A glutamate on a loop of the target offers its negatively charged side chain to whatever binds this site, alongside a stretch of strand and nearby helices. The target is citrate lyase holo-[acyl-carrier protein] synthase from Marispirochaeta, possibly just one domain of it, and the binder is a 115-residue nanobody. All structures and binding effects here are calculated, and only experiments could confirm them.

Target sequence: MAALELQEILTARETRSRRIKSFLVRYRLPLIVLTLNIPGPDKTPKWAEQVFSAGIRVARETFSPLHEKTCRASSGFEWYGVVEGESLSLKKAAVGIEEAHPLGRLFDFDLHVPDAPQPDRRALGLEPRRCLACDRPAHECARSRRHELDELLRMIQSLLDACGSDQGYTLQK

Starting nanobody: QVQLVESGGALVQPGGSLRLSCAASGFKLSNRAWRWYRQAPGKEREWVAGMGHKGSSASYEDSVKGRFTISRDDARNTVYLQMNSLKPEDTAVYYCNVYGEQDYWGQGTQVTVSS

Predicted complex (target, then binder):
Amino acid sequence: MAALELQEILTARETRSRRIKSFLVRYRLPLIVLTLNIPGPDKTPKWAEQVFSAGIRVARETFSPLHEKTCRASSGFEWYGVVEGESLSLKKAAVGIEEAHPLGRLFDFDLHVPDAPQPDRRALGLEPRRCLACDRPAHECARSRRHELDELLRMIQSLLDACGSDQGYTLQK
Amino acid sequence: QVQLVESGGALVQPGGSLRLSCAASGFKLSNRAWRWYRQAPGKEREWVAGMGHKGSSASYEDSVKGRFTISRDDARNTVYLQMNSLKPEDTAVYYCNVYGEQDYWGQGTQVTVSS
């Protein structure tokens, strides 16, 4: 059981890494990758599809990808966008979505560029990603397990209610 | 209001060539990525080619690379897909697509490759 779960996690990470490399080699353009910050062991809860769709929509509007692909697996949802743009400008735009969008705390936008190191928030002088439930850095709350899963899910429902009143989103267990 | 109109689809023999056009009204090409998709009967719509919003980058699906060329003419607000060495597998309705405030699609143009 534990060995099988670990093997599944490692396989998913390897598959994502190979896919990213394939995009960069094949298209030789920057790549935006969207994943979701989903608390708990279920990475594909029913409400996540609507959050993923919202993230894709804002990514399309922001980055104007000339090619894109979605992948849906038990390990989570992934969107890949092949884009034009300067690395710093793309990273700033990605962080801007995460900070300003109503569901932005649930989005994880990564930037990959051909033949160059990936910039990160700290290297750009930007604040760390905020926790879903508070103003602390997300990695601190996750590492310390500061918030119970129920609290995180209630916060997600609040975000969905504020964003999806026109669309009827409902968090389901 | 944004409108995309594809044209140029036809019946051609294998090995033949076609040039598809997508004319836009209601916005300017130079600020948008343009994409061509196709949908064969009974299949899902698939990406064929894309051109970046600056017009300097183009990418292609593997099965068409080297045979198809995407281009654009900003003065005519039109995007083209030059299709060479056509195969029966290229038979589909071809759609152009652009992102803006919404996801805009044309009505499509039919390409049929048959002997």

Numbering runs sequentially along each chain, without an antibody scheme. The glutamate is the target's Glu84, and it accepts hydrogen bonds from the binder's CDR2 loop. CDR1 meets the target's Ser64, Leu66 and Glu68, CDR3 reaches its Arg60, and the framework meets its Arg26, Tyr27 and His67. Each candidate is built on, and compared with, the working design, meaning the best so far. All substitutions are in the binder.

## Gly52Gln

Gly52Gln brings a large predicted loss. This CDR2 glycine only grazes the target's Leu66 and Glu84, yet with glutamine the complex can no longer be modelled reliably. Glycine has no side chain, so the likely explanation is that there is little room for one here.

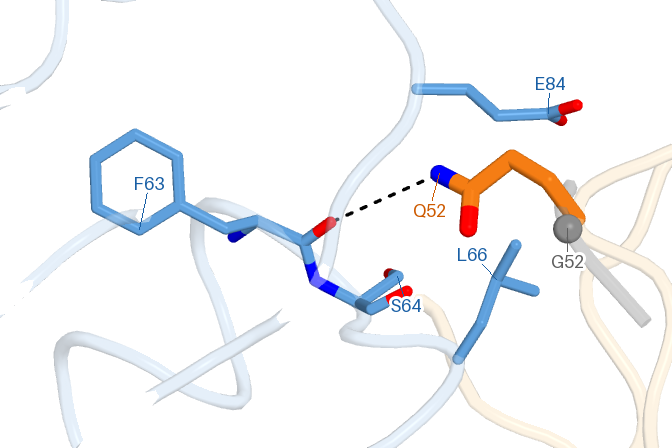
Gly52Gln near the target's Phe63, Ser64, Leu66 and Glu84, with the old residue in gray, the new in orange and target residues in blue. Only one of the repeated predictions is pictured each time, with dashes for its possible hydrogen bonds; the discussion ignores those that don't recur across predictions.

## Gly55Leu

The calculation strongly disfavors Gly55Leu. Gly55, also in CDR2, lies at the edge of the target's Glu84, and the leucine version finds no dependable binding position. Glycine can adopt backbone angles that strain other residues, and the loop may need that freedom.

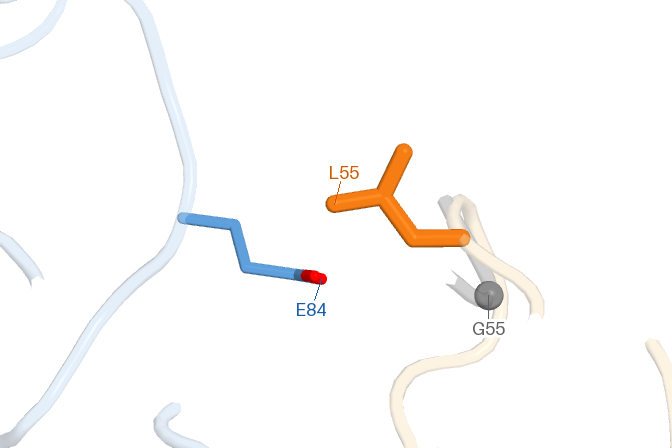
Gly55Leu beside the target's Glu84.

## Arg35Glu

With Arg35Glu, the modelled interaction gets much weaker. Arg35 in CDR1 rests against the target's Leu66 and forms a salt bridge with its Glu68. The variant has no trustworthy placement, plausibly because glutamate removes that bridge and sets one negative charge against another.

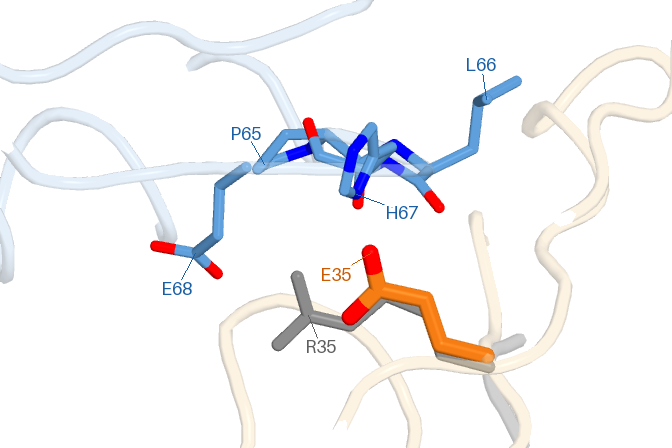
Arg35Glu laid onto the earlier design's pose, with the target's Pro65, Leu66, His67 and Glu68.

## Ser57Tyr

Ser57Tyr is far inferior by the score. The CDR2 serine sits against the target's Leu29 and Glu84, hydrogen bonding to the glutamate through both backbone and side chain. Tyrosine keeps a hydroxyl but carries it far out on a bulky ring, which probably spoils this close fit and leaves the docking uncertain.

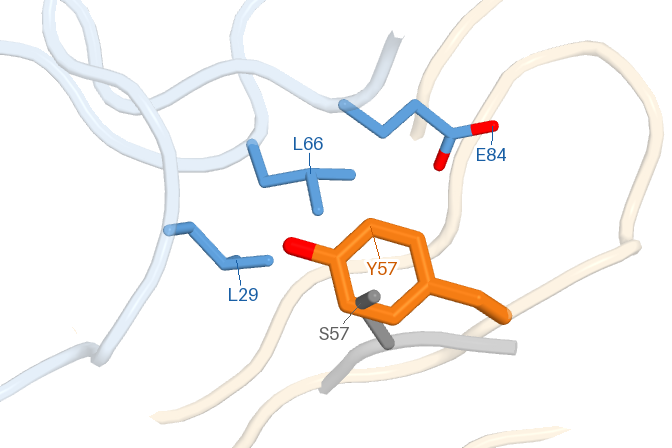
Ser57Tyr among the target's Leu29, Leu66 and Glu84.

## Gly55Asn

Gly55Asn is computed to be highly unfavorable. Asparagine is polar and often substitutes for glycine in turns, but the light touch on the target's Glu84 again gives way to an unresolved complex. Since polar and nonpolar replacements fare alike, the loop seems to need glycine itself.

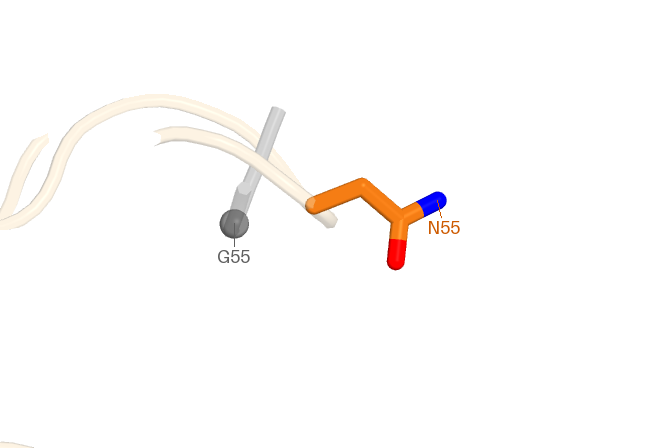
Gly55Asn laid onto the earlier design's pose, with no target residue near enough to draw.

## Gln102Gly

Gln102Gly gives a predicted gain and enters the working design. Neither residue at this CDR3 position keeps a lasting contact with the target, so the contacts do not explain the result. A more flexible loop is one possible cause.

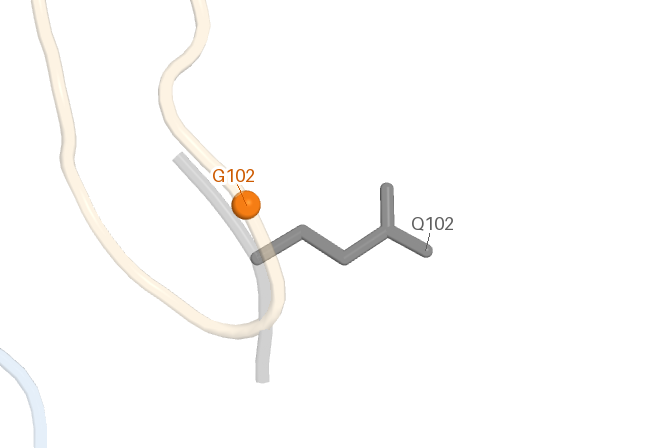
Gln102Gly, with no target residue near enough to draw.

## Arg35Leu

A large predicted loss follows Arg35Leu. In the working design, Arg35 lies near the like charge of the target's Arg60 while contacting Leu66 and pairing with Glu68. Leucine would remove that repulsion and could suit Leu66, yet no convincing complex emerges. Both replacements at this position give up the salt bridge, which suggests it outweighs the nearby repulsion.

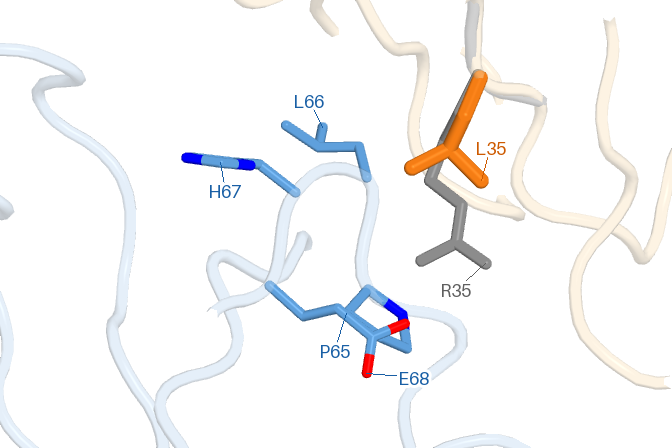
Arg35Leu laid onto the earlier design's pose, with the target's Pro65, Leu66, His67 and Glu68.

## Lys54Ser

The calculation favors Lys54Ser, and it is carried forward. The CDR2 lysine leans on the target's Glu84 and hydrogen bonds to it through the backbone, without forming a salt bridge. Serine keeps the backbone bond and adds one from its hydroxyl, so a short donor appears more useful here than a long positive side chain.

Elsewhere, the binder's Ala33 gains a backbone hydrogen bond to the target's Ser64. The binder's His53 loses contact with Ser64, and its Ser56 stops hydrogen bonding to Glu84.

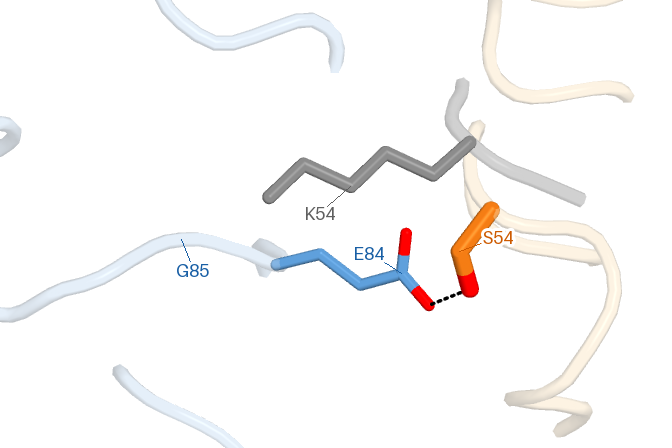
Lys54Ser beside the target's Glu84 and Gly85.

## Ser54His

Ser54His makes the modelled interaction much weaker. Serine's backbone and side-chain bonds to the target's Glu84 give way to a complex with no settled arrangement. Histidine can donate a hydrogen bond too, but its rigid ring may not fit where small serine and flexible lysine do.

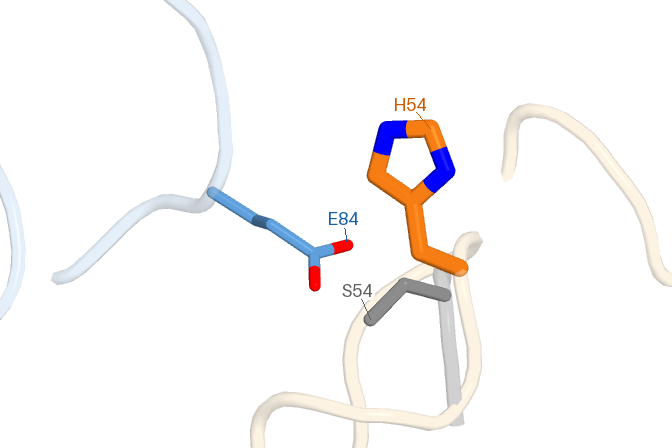
Ser54His beside the target's Glu84.

## Glu101Val

Glu101Val is strongly disfavored by the calculation. This CDR3 glutamate only brushes the target's Glu61, and removing a negative charge beside another might seem helpful. Nevertheless, the variant cannot be placed reliably. So faint a contact does not account for the loss, though valine's branched, nonpolar side chain may disturb the loop.

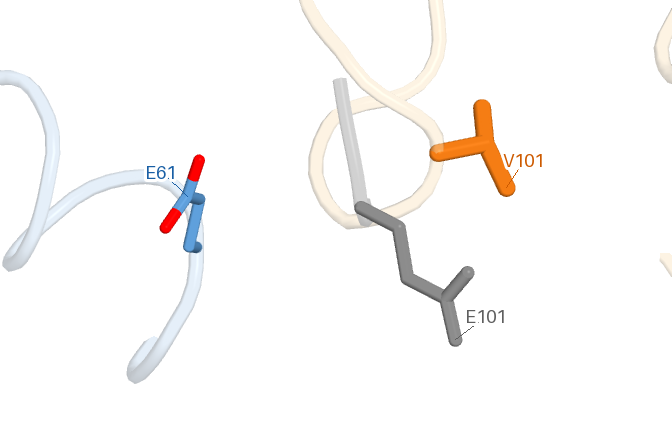
Glu101Val near the target's Glu61.

## Met51Trp

Met51Trp is computed to be very unfavorable. Met51 in CDR2 makes only glancing contact with the target's Leu66, and the tryptophan version has no credible docking. Its double ring may be too large to accommodate without shifting the loop that holds the target's Glu84.

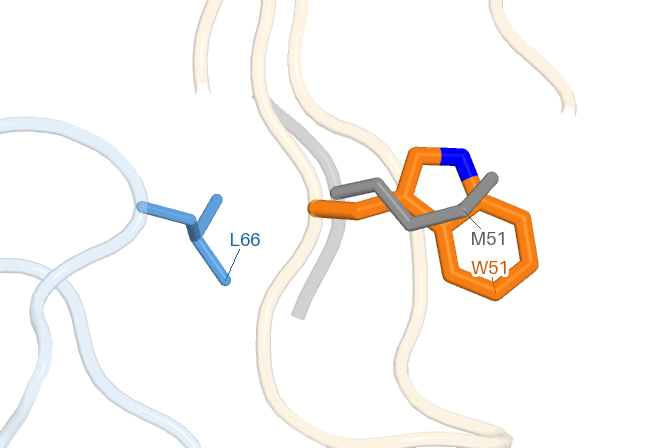
Met51Trp laid onto the earlier design's pose, with the target's Leu66.

## Ser56Gln

Ser56Gln is superior by the score and joins the working design. Both residues at this CDR2 position merely skim the target's Glu84. The new contacts arise in CDR1, where the binder's Arg32 now hydrogen bonds to the backbone of the target's Arg60 and Glu61. The benefit therefore seems indirect, perhaps from a small shift in how the nanobody sits.

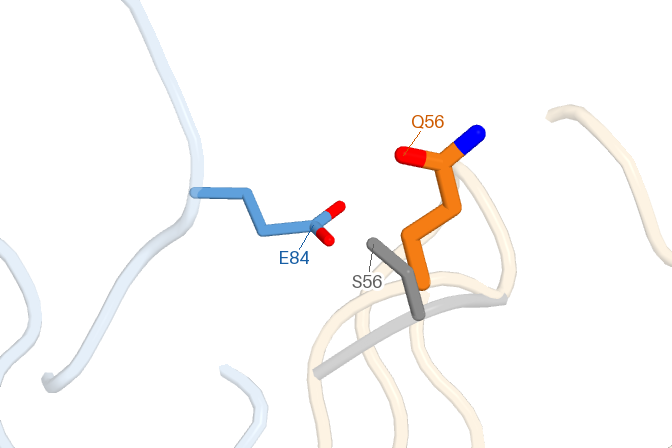
Ser56Gln beside the target's Glu84.

## Ser54Trp

The predicted loss from Ser54Trp is large. It removes the hydroxyl that bonds to the target's Glu84, and the resulting complex is too uncertain to interpret. Taken with histidine, this suggests that position 54 has no room for an aromatic ring.

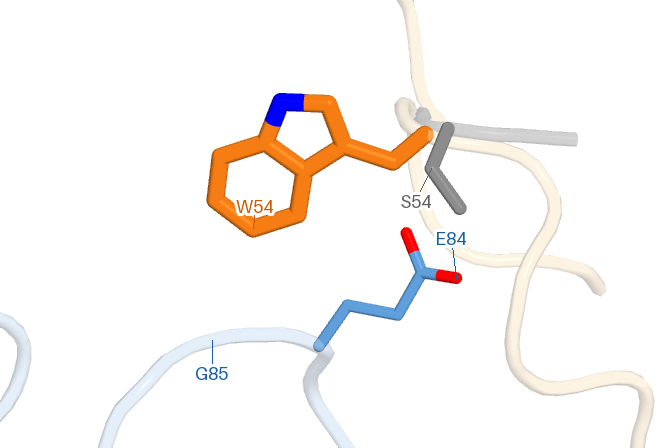
Ser54Trp laid onto the earlier design's pose, with the target's Glu84 and Gly85.

## Ala33Val

Ala33Val scores as far inferior to the working design. Valine still contacts the target's Ser64 and Leu66 from CDR1, but alanine's backbone hydrogen bond to Ser64 disappears. The binder's Arg32 also loses its bonds to the backbone of the target's Arg60 and Glu61, and the binder's Ser57 loses its backbone bond to Glu84. A little extra bulk appears to act as a wedge, disturbing both CDR1 and CDR2.

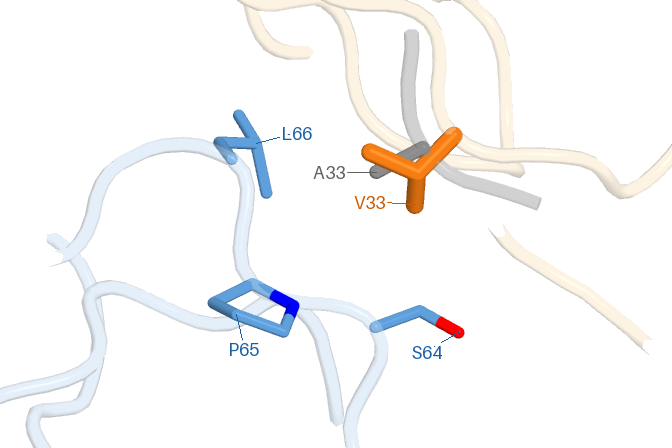
Ala33Val against the target's Ser64, Pro65 and Leu66.

## Gly100Ile + Glu101Lys

Gly100Ile + Glu101Lys is computed to be favorable, and both substitutions are kept. These CDR3 positions have only marginal contact with the target's Glu61, before and after. Lysine could offer a better charge match to that glutamate, and isoleucine could stiffen the loop, but no salt bridge appears and neither substitution can be credited alone. Given the result with valine, simply removing the negative charge at position 101 is an unlikely explanation.

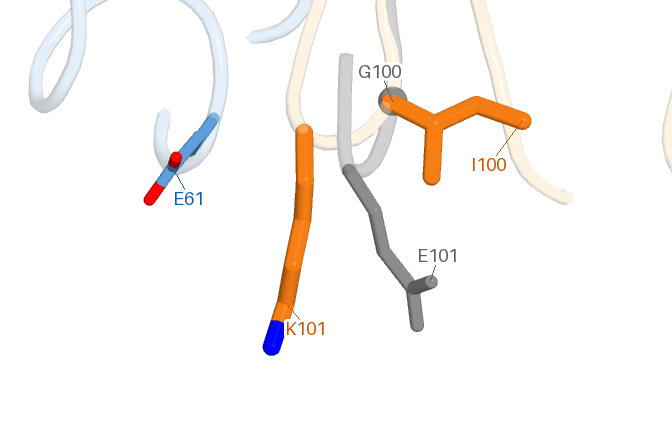
Gly100Ile + Glu101Lys near the target's Glu61.

## Met51Phe

Met51Phe leaves the modelled interaction essentially unchanged, so methionine stays. Phenylalanine grazes the target's Leu66 just as methionine does, while the binder's Ser59 loses contact with the target's Tyr27. This position apparently accepts a single ring, though not the larger tryptophan, and gains nothing from it.

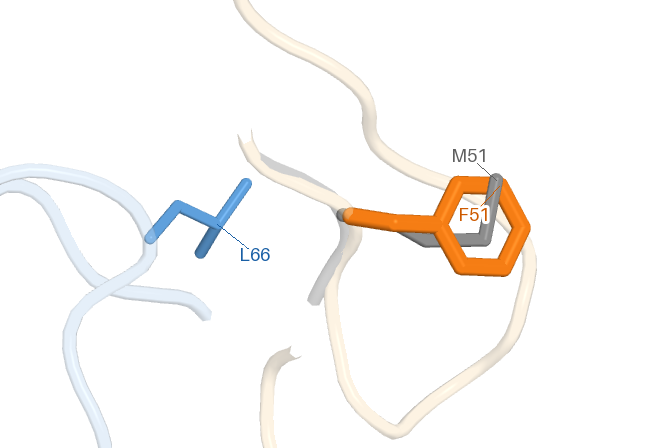
Met51Phe near the target's Leu66.

## Ala33Arg

The calculation weighs heavily against Ala33Arg. Alanine fits against the target's Ser64 and Leu66 and bonds to Ser64 through its backbone, whereas arginine yields no reliable complex. As with valine, size is the likely problem, and the target's nearby Arg60 may add charge repulsion.

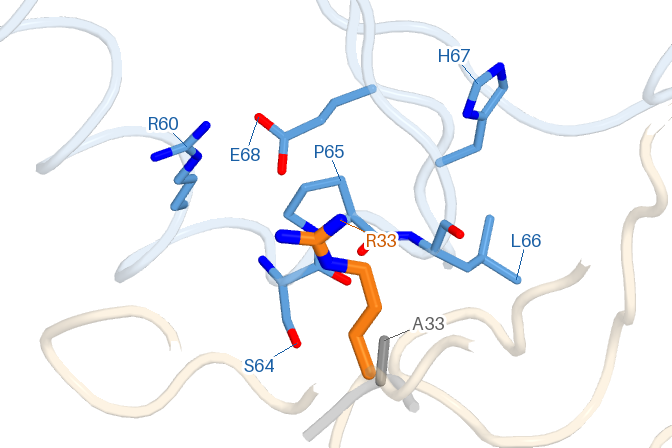
Ala33Arg laid onto the earlier design's pose, with the target's Arg60, Ser64, Pro65, Leu66, His67 and Glu68.

## What this target wants from a binder

The best design carries Lys54Ser + Ser56Gln + Gly100Ile + Glu101Lys + Gln102Gly. It is far superior to the starting nanobody by the score, and its interface is predicted with confidence.

Final nanobody: QVQLVESGGALVQPGGSLRLSCAASGFKLSNRAWRWYRQAPGKEREWVAGMGHSGQSASYEDSVKGRFTISRDDARNTVYLQMNSLKPEDTAVYYCNVYIKGDYWGQGTQVTVSS

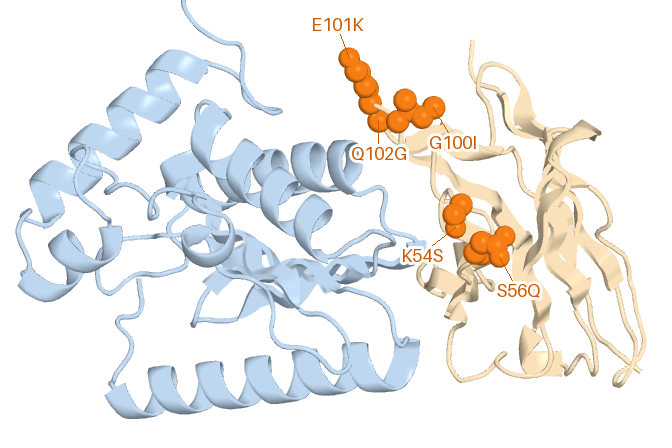
The whole final complex, with the target in pale blue, the binder in pale orange and side chains that differ from the start as orange spheres.

The predictions favor a compact CDR2 that surrounds the target's Glu84 with hydrogen bond donors, here His53, Ser54 and Ser57. They favor serine at 54 and 57 and glycine at 52 and 55, while glutamine suits 56 and either methionine or phenylalanine is acceptable at 51.

In CDR1, the calculations prefer a small alanine at 33, against the target's Ser64 and Leu66, and an arginine at 35 to pair with its Glu68. The binder's Arg32 adds bonds to the backbone of the target's Arg60 and Glu61, and its Tyr99 lies against those same residues. In the framework, Trp47 rests on the target's Tyr27 and His67 and bonds to the backbone of Leu66, while Asp62 and Lys65 engage the target's Arg26. These supporting positions are not varied, so their side-chain preferences remain untested.

The predictions argue against added bulk at 33, 52, 55 and 57, rings at 54, tryptophan at 51, valine at 101 and loss of the positive charge at 35. They favor keeping the close polar contacts intact and exploring the margins, at 56 and 100 to 102, while remembering that even a residue with little target contact can decide whether the modelled complex holds together.